The target is the tRNA-binding domain of methionine–tRNA ligase from Xanthomonas axonopodis pv. citri: DFAKLDLRIGKVLACEFVEGSDKLLRFELDAGELGTRQIFSGIRASYREPETLVGRSVVFIANLAPRKMRFGISEGMILSAGFDGGALALLDADSGAQPGMPVR

Starting antibody Fv, numbered sequentially along each chain: VH: QVQLVQSGAEVKKPGASVKVSCKASGYTGTRYLINWMRQAPGQGLEWMGWIFTYNGKTTYADKFQGRVTFTLDTSISTAYMELSRLRSDDTAVYYCARSYPKQVYLKYWGQGTLVTVSS VL: DVVMTQSPLSLPVTLGQPASISCRSSQSVEYAKGIDLLHWYLQKPGQSPQLLIYLADIRASGVPDRFSGSGSGTDFTLKISRVEAEDVGVYYCMQQRKKPFTFGQGTKLEIK

Every structure and binding outcome here is predicted, not measured.

## Mutant 1

Problem: Heavy-chain R31 packs against target L13 and salt-bridges E28, while heavy-chain Y108 hydrogen-bonds to target E19. Should R31Y/Y108N go into affinity maturation?

Solution: Optional; predicted binding seems unaffected, and the parent sequence stays. Y31 covers target L13, A14 and E28, and N108 disengages. Broader packing may offset the lost polar bonds.

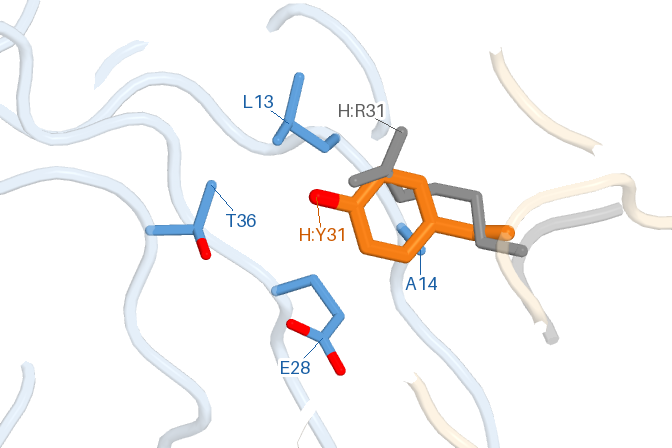
Heavy-chain R31Y, old side chain gray and new orange, beside target L13, A14, E28 and T36 in blue. Throughout, dashed lines are the polar contacts of just the one model drawn; some don't hold up in repeat predictions, and the text doesn't count them.

## Mutant 2

Problem: Heavy-chain Y100 rests on target R26, and light-chain A32 on target P66. Does Y100R/A32Y bind more tightly than the parent sequence?

Solution: Yes, slightly, in the prediction, and both edits carry forward. R100 salt-bridges target E16, despite lying near the like-charged R26, and Y32 extends to target A65. Either gain could contribute.

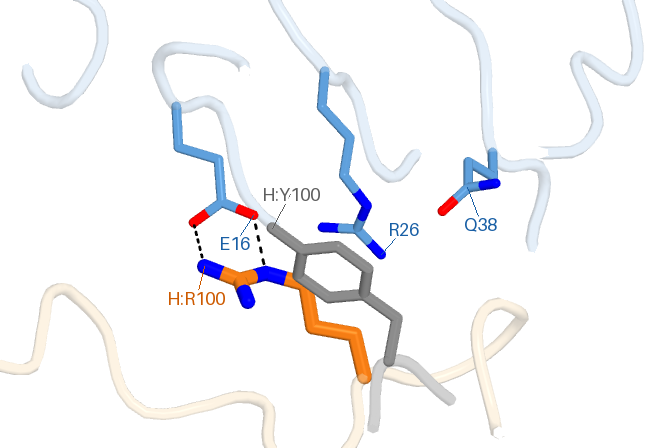
Heavy-chain Y100R with target E16, R26 and Q38.

## Mutant 3

Problem: Heavy-chain K107 salt-bridges target E19. Light-chain L55 nestles against target K68, G72 and I73, its backbone hydrogen-bonding to K68. Is K107H/L55D a weaker or stronger partner?

Solution: Far weaker, the prediction suggests, so it is dropped. The antibody docks differently, with H107 disengaged and D55 pairing with target R48. A carboxylate probably suits the leucine's nonpolar niche poorly, though losing the E19 bridge may also matter.

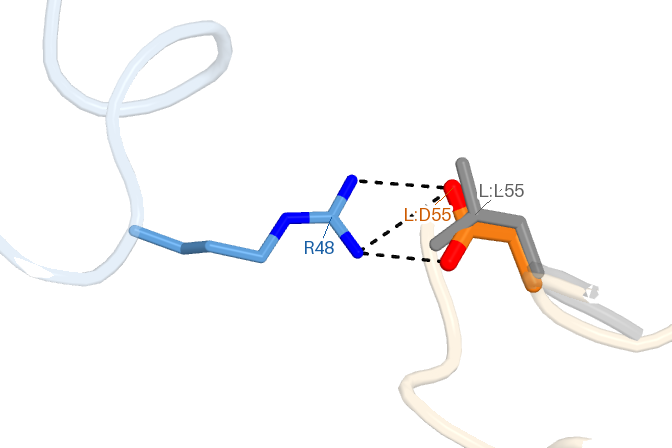
Light-chain L55D near target R48, with the old binder overlaid on the new pose.

## Mutant 4

Problem: Neither heavy-chain V104 nor light-chain Q96 consistently touches the target. Does V104Y/Q96S leave binding intact?

Solution: Yes, and predicted binding improves, making this the parent sequence. Y104 reaches target I73, while S96 makes no lasting contact. A ring covering a hydrophobic side chain is a plausible cause, but S96 could help indirectly.

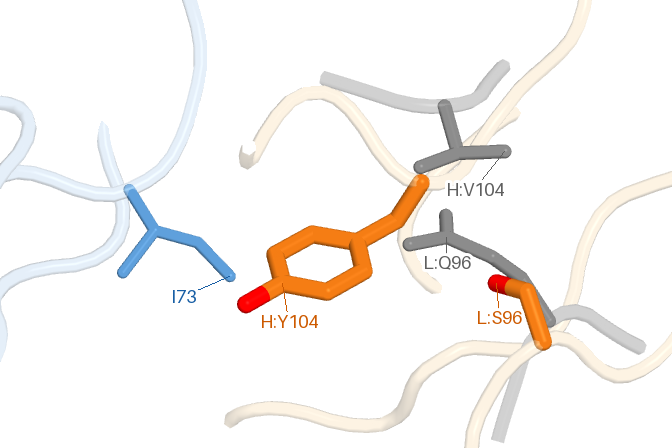
Heavy-chain V104Y and light-chain Q96S with target I73.

## Mutant 5

Problem: Heavy-chain Y108 grazes target E19, and light-chain Y32 covers target A65 and P66. Should Y108K/Y32F go into affinity maturation?

Solution: No; it seems to undermine predicted binding. F32 keeps both partners and K108 has none. Elsewhere, heavy-chain Y104 leaves target I73, and heavy-chain P101 loses its backbone hydrogen bond to target R26, so the cost may be indirect.

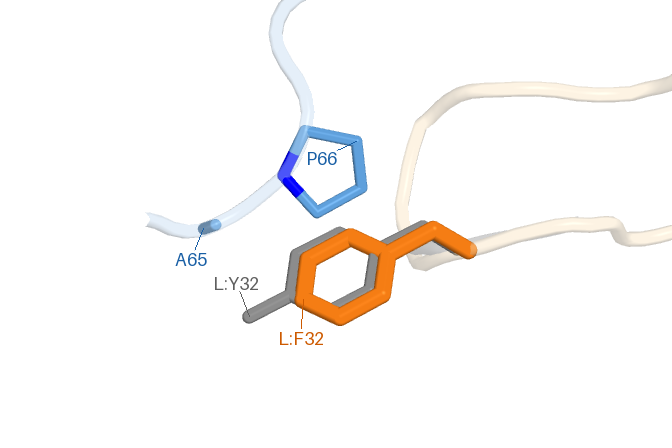
Light-chain Y32F with target A65 and P66.

## Mutant 6

Problem: Heavy-chain Y108 brushes target E19, and light-chain framework residue Y54 hydrogen-bonds to the backbone of target R70. Does Y108N/Y54D bind more tightly than the parent sequence?

Solution: No, modelled binding is essentially unchanged, and neither edit is kept. Both new residues disengage, but heavy-chain K107 gains a salt bridge to target E19, perhaps compensating.

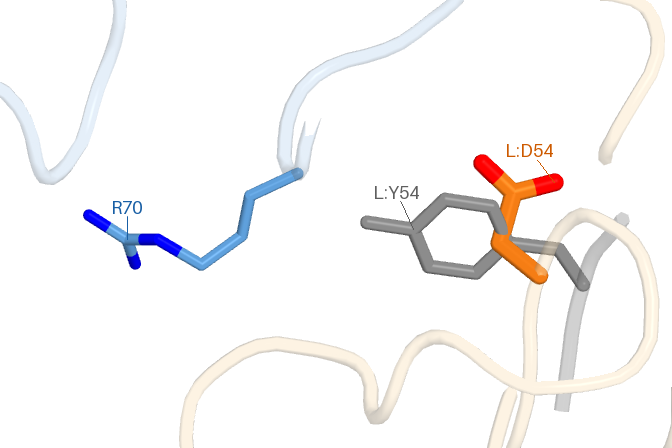
Light-chain Y54D with target R70.

## Mutant 7

Problem: Heavy-chain Y104 leans on target I73, and light-chain Y32 on target A65 and P66. Is Y104T/Y32A a weaker or stronger partner?

Solution: Weaker, by prediction, so the parent sequence stays. T104 falls short of I73, and A32 retains only P66. Smaller side chains probably bury less nonpolar surface, though each edit's share is unknown.

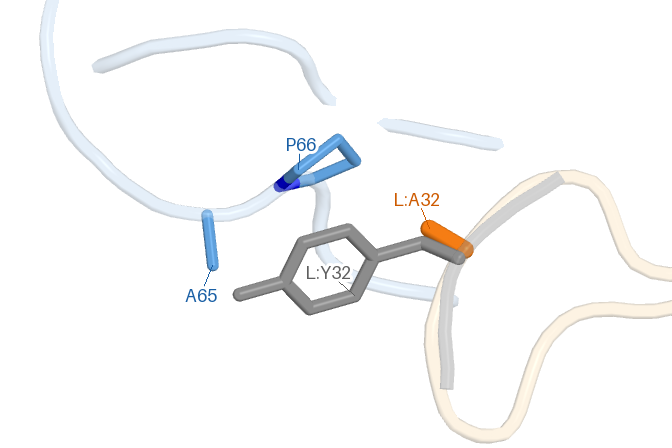
Light-chain Y32A with target A65 and P66.

## Mutant 8

Problem: Heavy-chain K102 salt-bridges target E75, touches Q38 and hydrogen-bonds to the T36 backbone. Light-chain Y32 covers target A65 and P66. Does K102R/Y32S leave binding intact?

Solution: No, it impairs predicted binding and is discarded. R102 keeps the salt bridge but loses the hydrogen bond and Q38, while S32 gives up A65. Either set of losses could be responsible.

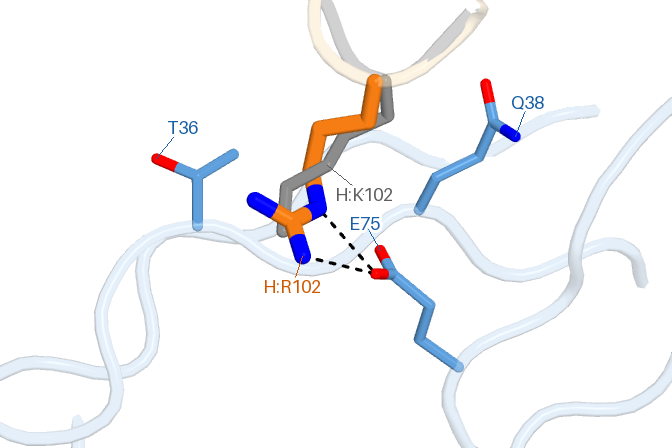
Heavy-chain K102R with target T36, Q38 and E75.

## Mutant 9

Problem: Heavy-chain K102 again starts against target T36, Q38 and E75, and light-chain Y32 against target A65 and P66. Should K102R/Y32A go into affinity maturation?

Solution: No; computed binding falls. R102 now keeps both the salt bridge and the T36 hydrogen bond, yet the Q38 and A65 contacts still disappear. Lost packing therefore seems the better explanation for both K102R mutants.

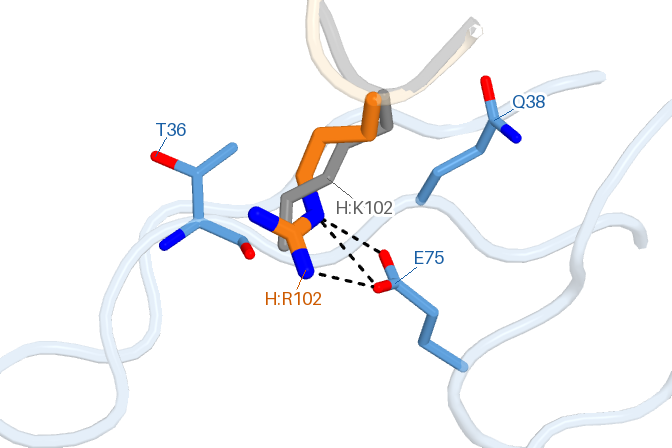
Heavy-chain K102R beside target T36, Q38 and E75.

## Mutant 10

Problem: Heavy-chain R100 salt-bridges target E16 and lies against R26, while heavy-chain Y104 meets target I73. Does R100D/Y104W bind more tightly than the parent sequence?

Solution: No; predicted binding is weaker, and the edits are dropped. D100 disengages, possibly repelled by E16. W104 only skims I73, suggesting that a larger ring need not fit better.

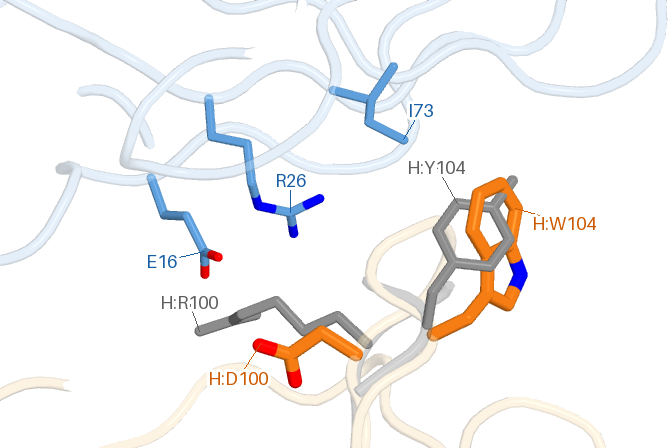
Heavy-chain R100D/Y104W with target E16, R26 and I73.

## Mutant 11

Problem: Light-chain Y31 packs against target P66 and I73 and hydrogen-bonds to E75. Light-chain Y32 covers target A65 and P66. Is Y31I/Y32L a weaker or stronger partner?

Solution: Far weaker, as modelled, so it is rejected. I31 loses its hold and L32 keeps only P66. Hydrophobicity alone apparently cannot replace tyrosine's reach, flat ring and hydroxyl.

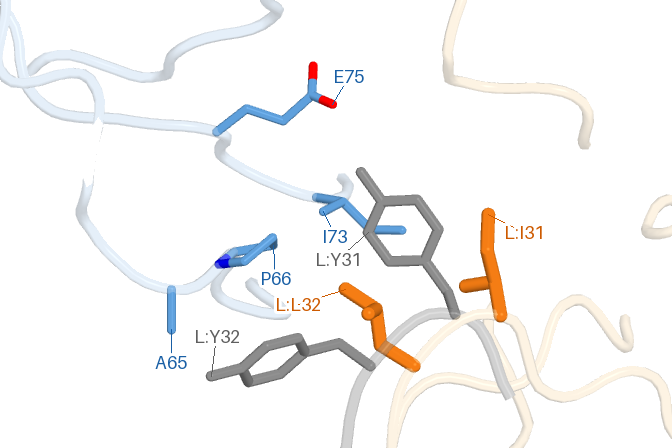
Light-chain Y31I/Y32L with target A65, P66, I73 and E75.

## Mutant 12

Problem: Heavy-chain F52 has no lasting target contact, while light-chain I58 touches target K68 and R70. Does F52N/I58Y leave binding intact?

Solution: Yes, with a slight predicted improvement, and both edits join the parent sequence. Y58 adds packing against target M69 and a hydrogen bond to the K68 backbone. These may explain the gain, although an indirect effect of the non-contacting N52 remains possible.

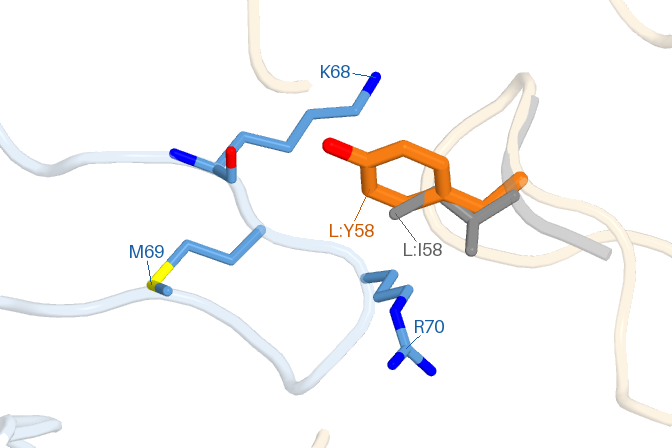
Light-chain I58Y with target K68, M69 and R70.

## Mutant 13

Problem: Heavy-chain R100 pairs with target E16 beside R26, and light-chain Y32 covers target A65 and P66. Should the reversion R100Y/Y32A go into affinity maturation?

Solution: Optional; predicted binding seems unaffected, and the parent sequence stays. A32 loses A65, but Y100 hydrogen-bonds to E16 and rests on R26 without charge repulsion, which may balance the losses.

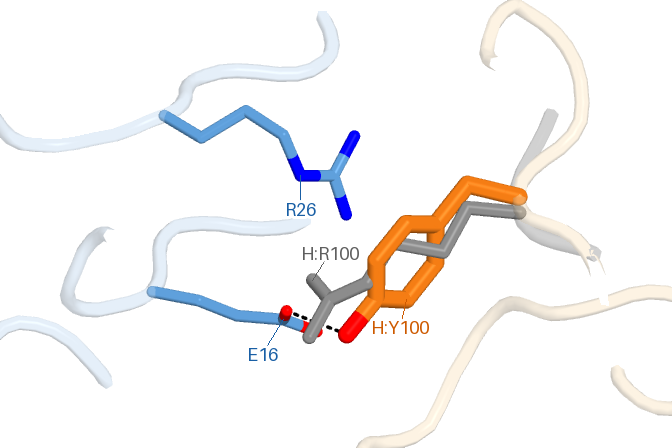
Heavy-chain R100Y with target E16 and R26.

## Mutant 14

Problem: Heavy-chain K102 engages target T36, Q38 and E75, and light-chain Y58 spans target K68 to R70. Does K102H/Y58I bind more tightly than the parent sequence?

Solution: No, computed binding is about the same, and neither edit is kept. H102 loses the E75 salt bridge, and I58 loses M69 and the K68 hydrogen bond. Histidine may compensate by keeping Q38 and adding a hydrogen bond to the T36 side chain.

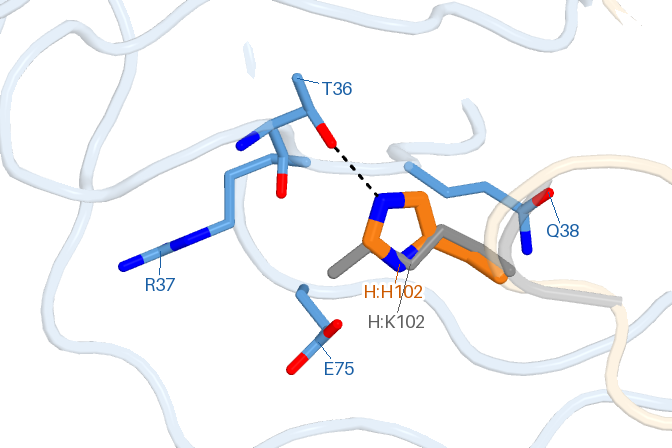
Heavy-chain K102H with target T36, R37, Q38 and E75.

## Mutant 15

Problem: Heavy-chain P101 touches target E28 and hydrogen-bonds through its backbone to target R26. Light-chain G34 grazes target K68. Is P101V/G34Y a weaker or stronger partner?

Solution: Weaker, the prediction suggests, so it is set aside. Contacts at both positions are unchanged and do not explain this. Replacing proline and glycine may reshape the loops, consistent with heavy-chain Y104 leaving target I73.

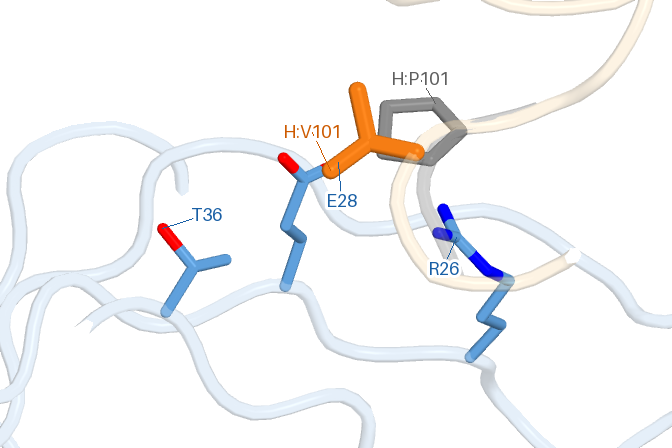
Heavy-chain P101V with target R26, E28 and T36.

## Mutant 16

Problem: Light-chain E30 has no consistent target partner, while light-chain Y58 spans target K68 to R70. Does E30Q/Y58I leave binding intact?

Solution: No, it impairs predicted binding and is dropped. Q30 stays unengaged, and I58 again loses M69 and the K68 hydrogen bond. Since Y58I is tolerated alongside heavy-chain K102H, either that histidine compensates or E30Q has its own cost.

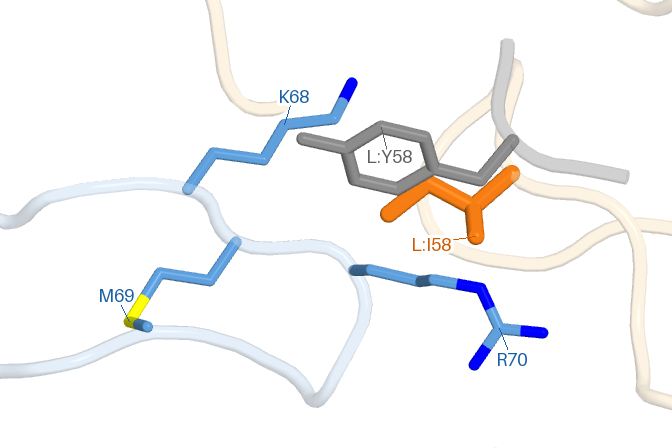
Light-chain Y58I with target K68, M69 and R70.

## What the target wants

The best design carries heavy-chain F52N/Y100R/V104Y and light-chain A32Y/I58Y/Q96S. It has a confidently modelled interface and is predicted to bind far better than the start.

Final sequence: VH: QVQLVQSGAEVKKPGASVKVSCKASGYTGTRYLINWMRQAPGQGLEWMGWINTYNGKTTYADKFQGRVTFTLDTSISTAYMELSRLRSDDTAVYYCARSRPKQYYLKYWGQGTLVTVSS VL: DVVMTQSPLSLPVTLGQPASISCRSSQSVEYYKGIDLLHWYLQKPGQSPQLLIYLADYRASGVPDRFSGSGSGTDFTLKISRVEAEDVGVYYCMQSRKKPFTFGQGTKLEIK

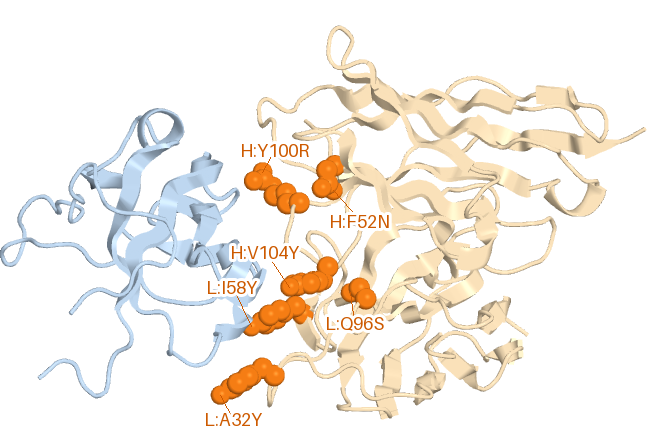
The final complex, target pale blue and binder pale orange, with side chains changed from the start as orange spheres.

The predictions favor tyrosines over the target's A65–I73 stretch: light-chain Y31 and Y32 around P66, light-chain Y58 along K68–R70, and heavy-chain Y104 on I73. Light-chain I35 and L55 add nonpolar packing, and light-chain D57 pairs with target K68.

On the charged patch, they favor positive or hydrogen-bonding heavy-chain residues: arginine or tyrosine at 100 for target E16, and lysine or perhaps histidine at 102 for target T36 and Q38. Heavy-chain position 31 accepts arginine or tyrosine against target L13 and E28, while heavy-chain Y108 and light-chain Y54 appear replaceable.

Because the edits come in pairs, individual blame is uncertain. The predictions argue most strongly against mutants with aliphatic residues at light-chain 31 and 32, or aspartate at light-chain 55. They also disfavor those with heavy-chain D100, R102, T104 or W104, and the joint replacement of heavy-chain P101 and light-chain G34.